Binding a mixed helical surface on a DUF982 domain-containing protein

The site on this DUF982 domain-containing protein posed a problem of mixed chemistry. Its helices presented a few leucine and valine side chains among threonines, aspartates and basic residues. A binder had to cover the greasy parts while leaving the neighbouring polar groups either hydrogen-bonded or in water.

The target sequence was: MENGPDKGFQQPVVISLDQGGEPIAVRNTRQATDLLLTQWPARRGPRHRDAVDACLKVLDGHRSTVDARNAFIEAAEEAGILVGESAH

The starting design, a 73-residue minibinder, was: MSRAEKIRKALEEIRKEFGEEFEELKENPKDPEFIEQLRDSFLEDLYKRGVLNSEWLEEMDKFFDEAIEEAKQ

Folding the sequences together gives this model.
């Protein structure tokens, strides 16, 4: 049940946490939450805050993974770490 | 102990600890950037303890937003 598709992103989001670092393919909301709260760059703005909120609400069963994925992408753009959204 | 009772107890413990930090912050006004850094550290700590959820985040953000507005005065 916990491994069902309702917690996975439909497409991975690829980020790089530091310059020249290995790309990370973010595939689900729990992975995104862990990155946002424990590994995110120090320069955090309103999109980071929105992404944390969206992700926690998905994990609590209140929002869809599509919402969390979109918010995470915006946070990654804000932080300058977005490498790409995987091809559809 | 019921699930609701476990959640309520956890929120009370978090609220007590959070209230003490808030009172210290009010007695020692800081610039807003420092307050945001403190919020980030506190959120990470709560997440690592396994107690952070969407309701707790909302309560915390109310407290830190208020502290930031007071620091600007």
């Amino acid at each position: 049940m916990e491994n069902g598709p309702d917690k996975g992103f439909q497409q991975p989001v690829v980020i790089s946490l530091d310059q020249g670092g290995e790309p990370i393919a973010v595939r689900n909301t729990r992975q995104a939450t862990d990155l946002l709260l424990t590994q995110w760059p120090a320069r955090r703005g309103p999109r980071h805050r929105d992404a944390v909120d969206a992700c926690l609400k998905v994990l609590d069963g209140h929002r869809s993974t599509v919402d969390a994925r979109n918010a995470f992408i915006e946070a990654a753009e804000e932080a300058g770490i977005l490498v790409g959204e995987s091809a559809h | 102990m019921s699930r609701a009772e476990k959640i309520r107890k956890a929120l009370e413990e978090i609220r007590k600890e959070f209230g003490e930090e808030f009172e210290e912050l009010k007695e020692n006004p800081k610039d807003p950037e420092f307050i945001e850094q403190l919020r980030d550290s506190f959120l990470e700590d709560l997440y690592k303890r396994g107690v952070l959820n969407s309701e707790w985040l909302e309560e915390m953000d109310k407290f830190f937003d208020e502290a930031i507005e007071e620091a600007k005065q």

All the structures and binding effects described here were predicted by computation, and none was measured.

In the starting model, the binder's second helix laid Glu44, Tyr47 and Lys48 against the target patch formed by Thr33, Asp34, Leu37 and Thr38. The following loop brought Leu52 and Ser54 to target Leu56, with the serine also hydrogen-bonding to target Asp60. From the third helix, Leu57 met target Val52, Asp53 and Leu56, while Asp61 and Asp65 paired with target Arg49. Each mutant was made from, and compared with, the best design up to that point, called the parent.

Given Pro32Glu and Leu43Ala together, the model expected greatly improved binding. Both positions lay in the binder's second helix. Residue 32 had no lasting contact with the target in either form, and residue 43 only grazed target Leu37 before and after. The differences appeared elsewhere: binder Tyr47 gained a hydrogen bond to target Asp34 and binder Leu52 reached target Leu37, although some third-helix contacts with target Val52 and Arg49 were lost. The smaller alanine may have let the helix settle differently, but neither mutation could be credited alone. This double mutant became the parent.

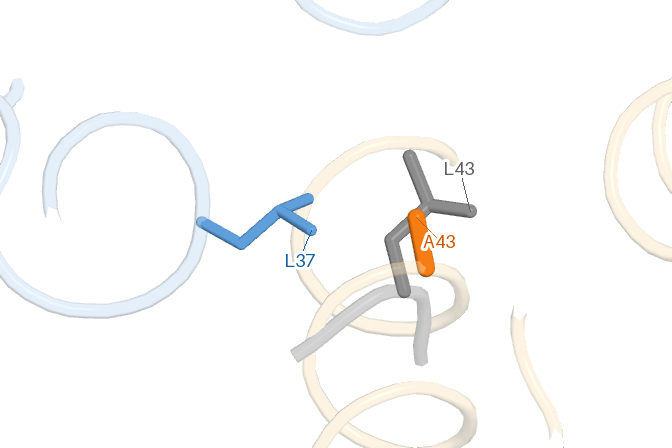
Leu43Ala beside target Leu37, with the old side chain in gray, the new one in orange and the target's residues in blue. Throughout, dashed lines are the polar contacts of just the one model drawn; the discussion ignores those that don't recur across predictions.

Carrying Glu44Asn, the binder was predicted to be much weaker than the parent. The glutamate had rested against target Leu37 and Thr38, whereas the asparagine made a hydrogen bond to the backbone of Leu37 and gave up that packing. Glutamate has two methylene groups ahead of its charge, and the shorter amide apparently could not make up for the surface they covered.

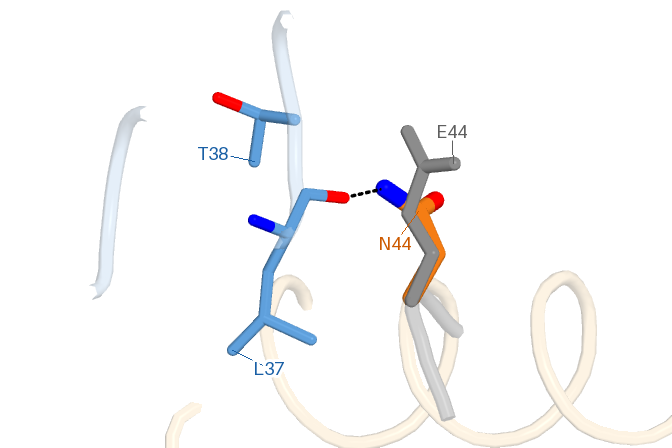
Glu44Asn with target Leu37 and Thr38.

With Glu44Met and Tyr47Phe, the binder was predicted to bind far less avidly. The methionine kept contact with target Thr38 but not Leu37. The phenylalanine covered the same four target residues as the tyrosine, but without a hydroxyl it could not hydrogen-bond to Asp34. Binder Leu57 also lost touch with target Asp53. Making this part of the second helix greasier thus seemed a poor trade, though the blame could not be divided between the mutations.

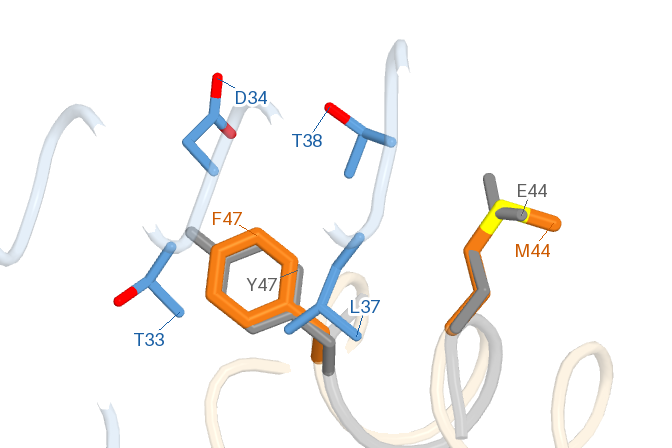
Glu44Met and Tyr47Phe with target Thr33, Asp34, Leu37 and Thr38.

Against the target, the Leu57Asp mutant performed worse than the parent in the prediction. In the binder's third helix, the leucine had lain against target Asp53 and Leu56. The aspartate formed a salt bridge with target Arg49 but also sat close to the like charge of Asp53. That repulsion and the loss of a nonpolar side chain probably outweighed the new ion pair, along with the contacts picked up by binder Arg3 and Trp56.

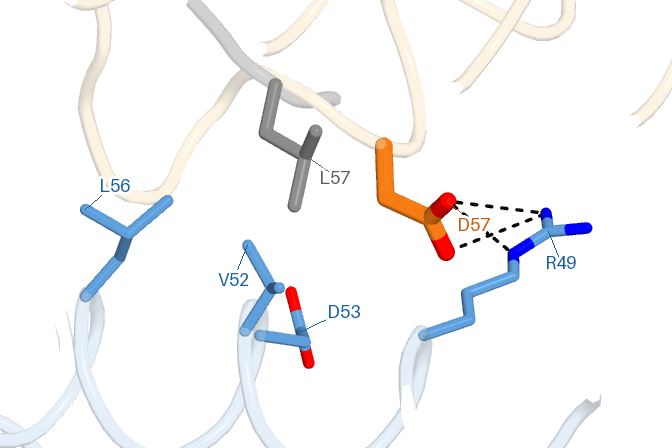
Leu57Asp with target Arg49, Val52, Asp53 and Leu56.

With Ser54Tyr and Asp61Glu, the binder was expected to bind much less tightly. The loop serine had hydrogen-bonded to target Asp60 through both its backbone and its side chain. The tyrosine spread over target Leu56, Lys57, Asp60 and His62 but kept neither bond. In the third helix, the longer Glu61 lost the aspartate's salt bridge to target Arg49, and binder Leu57 came away from target Asp53 and Leu56. Any of these losses could have contributed, despite gains at binder Arg3 and Trp56.

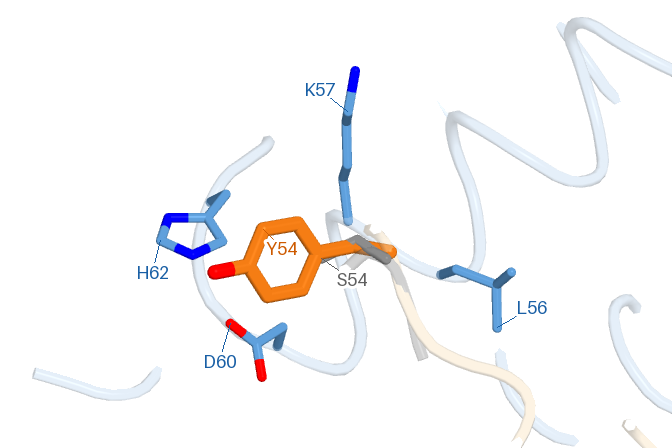
Ser54Tyr with target Leu56, Lys57, Asp60 and His62.

Ala43Asn appeared to impair predicted binding severely. The contacts did not explain this: both side chains merely brushed target Leu37, and the mutant even recovered contacts from binder Leu57 to target Val52 and from binder Asp65 to target Arg49. Since the design with leucine here had also fared worse, position 43 may simply have suited a small residue.

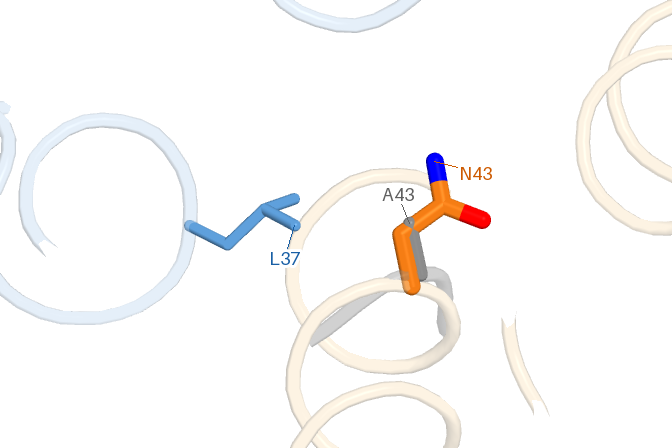
Ala43Asn beside target Leu37.

Given Glu44His, the model expected sharply diminished binding. Like the methionine, the histidine stayed against target Thr38 and lost Leu37. No other contact changed, which suggested that spanning both target residues mattered and that the rigid ring could not follow the glutamate's path.

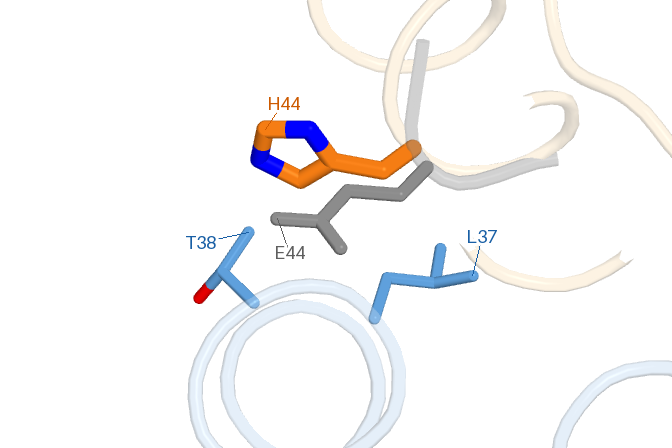
Glu44His with target Leu37 and Thr38.

Carrying Arg39Leu, the binder was modelled as about as strong as the parent. This second-helix arginine had sat near target Arg49, positive charge beside positive charge, and the leucine made only glancing contact there. Removing the apparent repulsion bought nothing, perhaps because two flexible, solvated side chains could easily avoid each other. The parent kept its arginine.

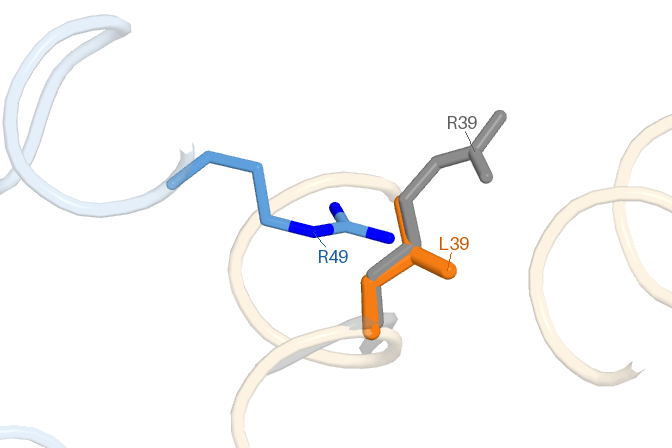
Arg39Leu beside target Arg49.

With Asp40Asn and Leu52Ser, the binder was predicted to bind less avidly. Asp40, in the second helix, had formed a salt bridge with target Arg49, and the neutral asparagine lay against target Arg44 instead. In the loop, Leu52 had bridged target Leu37 and Leu56, but the serine reached only Leu56. Binder Tyr47 lost its hydrogen bond, and binder Ser54 and Leu57 slipped off target Leu56. A few contacts formed elsewhere, but evidently too few to offset the combined loss of charge pairing and hydrophobic cover.

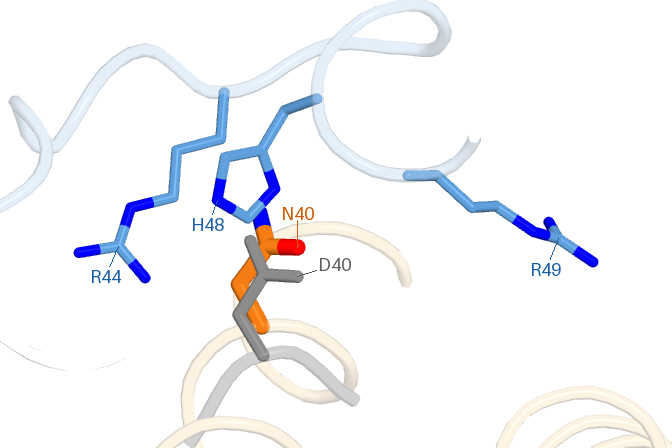
Asp40Asn with target Arg44, His48 and Arg49.

The Glu44Arg mutant performed far worse than the parent in the model. The binder's new arginine, for all its length, scarcely met target Leu37 and Thr38. Every replacement tried here had now lost some of the glutamate's packing, so the likeliest common cause was fit, although each had also removed a negative charge.

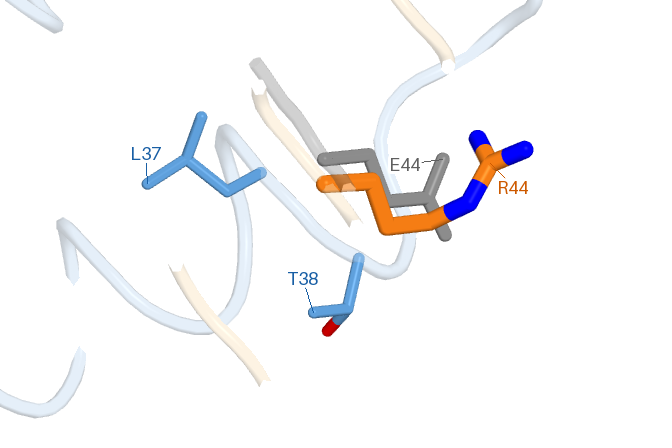
The binder's Glu44Arg mutation with target Leu37 and Thr38.

With Glu55Asn, the binder was expected to bind more tightly. The glutamate, at the start of the third helix, had been at the margin of target Asp60, and the asparagine made no persistent target contact. Around it, binder Arg3 gained a salt bridge to Asp60, Ser54 moved snugly against the same aspartate, and Trp56 rested on target Arg49, while binder Leu57 let go of target Leu56. Removing a negative charge near Asp60 plausibly eased the approach of this region. The mutant became the new parent.

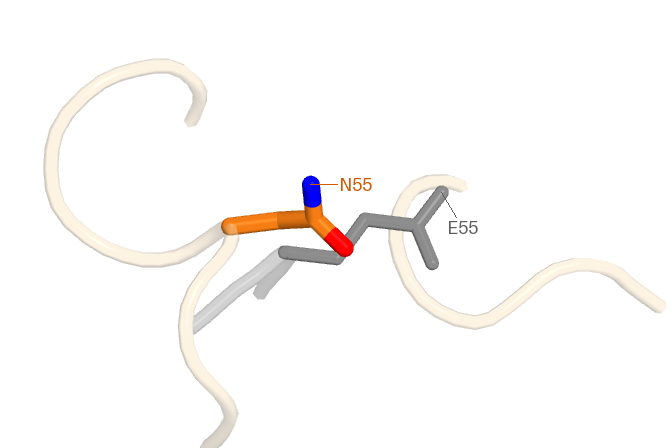
Glu55Asn, with no target residue close enough to be drawn.

Ser54Tyr, this time alone, appeared to impair predicted binding greatly. The ring again touched target Leu56, Lys57, Asp60 and His62, and both hydrogen bonds to Asp60 again disappeared. The mutation was therefore sufficient for a large loss without Asp61Glu. A small hydroxyl close to the main chain probably let the side chain and backbone engage the carboxylate together, which tyrosine's distant hydroxyl could not reproduce.

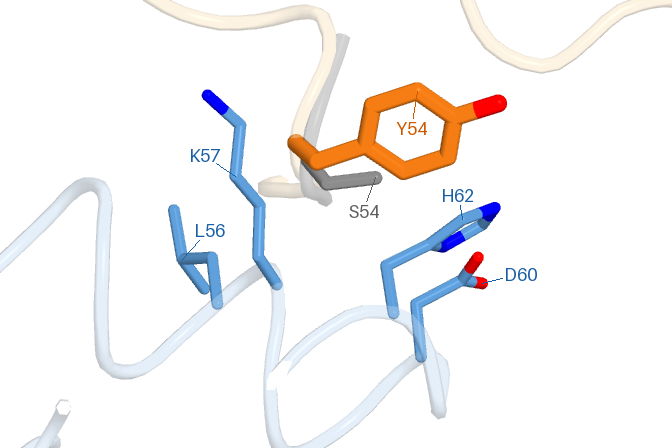
Ser54Tyr alone, with target Leu56, Lys57, Asp60 and His62.

Given Trp56Gln, the model expected greatly diminished binding. This third-helix tryptophan had covered target Arg49, Val52, Asp53 and Leu56 and hydrogen-bonded to Asp53, while the glutamine held on to none of them. Binder Arg3 and Ser54 also lost contacts with target Asp60, and gains at binder Leu57 and Asp61 did not compensate. An indole offers a broad nonpolar face with a hydrogen-bond donor on its edge, which seemed well matched to this mixed surface.

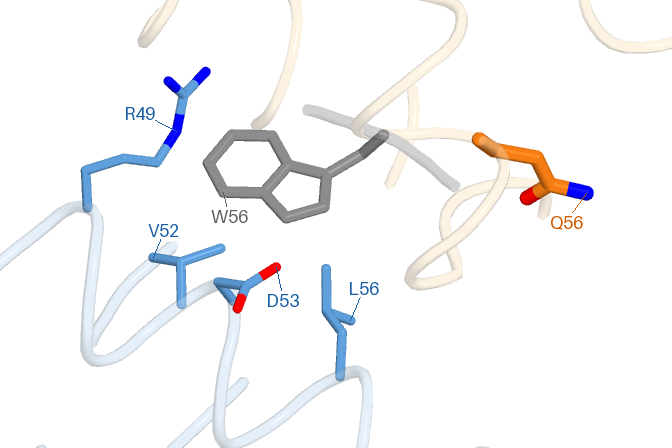
Trp56Gln with target Arg49, Val52, Asp53 and Leu56.

Carrying Ala4Ser, the binder was predicted to be no stronger or weaker than the parent. Neither side chain at this first-helix position engaged the target, and the interface was unchanged, as one might expect for a small substitution away from it. The alanine was retained.

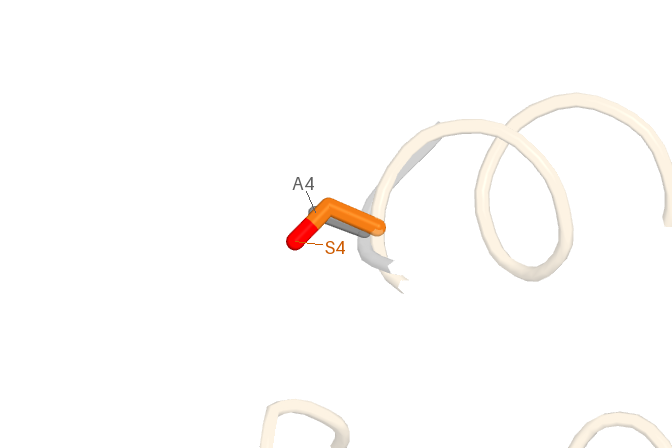
Ala4Ser, with no target residue near enough to be drawn.

With Leu52Ala, the binder was predicted to bind less avidly. The alanine still touched target Leu56 but fell short of Leu37, and binder Ser54 lost its own contact with Leu56. This echoed the earlier serine at position 52, now without a second mutation, and suggested that the loop needed a hydrophobic side chain long enough to join the two target leucines.

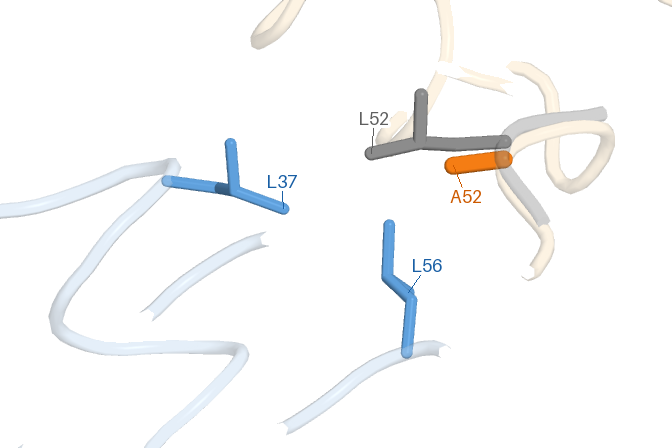
Leu52Ala with target Leu37 and Leu56.

In the prediction, the Tyr47Glu mutant performed far worse than the parent. The tyrosine had covered target Thr33, Asp34, Leu37 and Thr38 and hydrogen-bonded to Asp34, whereas the glutamate retained only Leu37. A carboxylate is a poor partner for another carboxylate and no substitute for an aromatic face. The disturbance spread, too: binder Ser54 lost its backbone hydrogen bond, Trp56 lost its bond to target Asp53, and Leu57 left target Arg49, though binder Asp40 gained a salt bridge there.

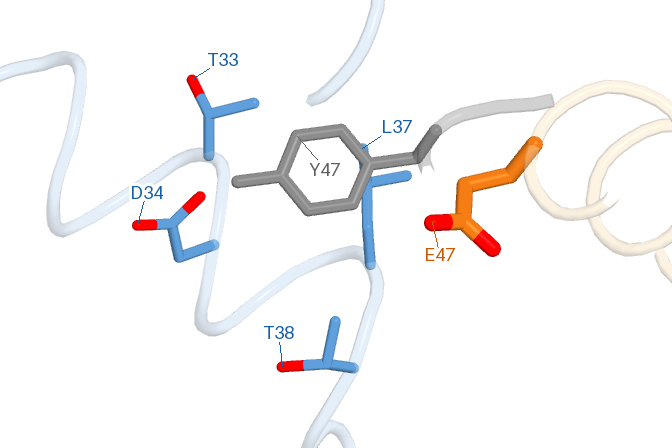
Tyr47Glu with target Thr33, Asp34, Leu37 and Thr38.

With Arg39Pro, the binder was expected to bind much less tightly. The arginine had no stable target contact in this parent, and the mutant could not be placed on the target with confidence, so its contacts could not be interpreted. Because leucine had been tolerated here, the likely trouble was the backbone: proline lacks an amide hydrogen and may have disrupted the second helix.

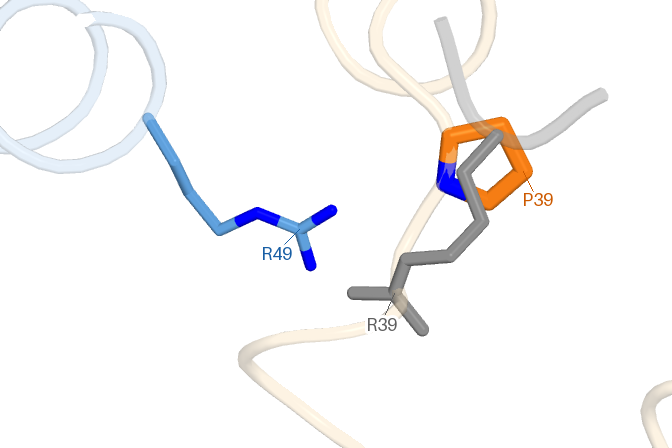
Arg39Pro beside target Arg49.

The best design overall carried Pro32Glu, Leu43Ala and Glu55Asn. It was predicted to bind far better than the starting design, with a confidently modelled interface.

Its sequence was: MSRAEKIRKALEEIRKEFGEEFEELKENPKDEEFIEQLRDSFAEDLYKRGVLNSNWLEEMDKFFDEAIEEAKQ

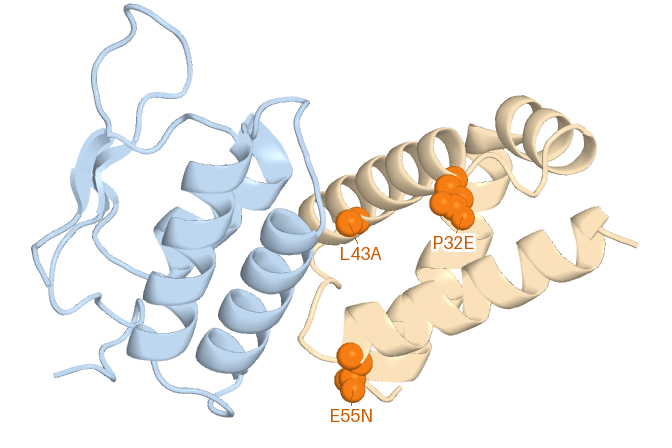
The whole final complex, with the target in pale blue, the binder in pale orange and the side chains that differ from the start as orange spheres.

For this target, the predictions favored an interface carried by a few side chains that combined packing with well-placed polar groups. On the binder, these were a tyrosine at 47 to cover the Thr33 to Thr38 patch and bond to target Asp34, a serine at 54 to grip target Asp60, and a tryptophan at 56 to lie across target Arg49, Val52 and Leu56 while bonding to Asp53. They were supported by a leucine at 52 between target Leu37 and Leu56, a leucine at 57, and a glutamate at 44, which no tested replacement matched. Alanine at 43 and a neutral residue at 55 were preferred, the latter accompanied by a salt bridge from binder Arg3 to target Asp60. The predictions argued against putting acidic groups beside the target's aspartates, adding bulk at 54, trimming the side chains at 52 and 56, and placing proline in the middle of the second helix.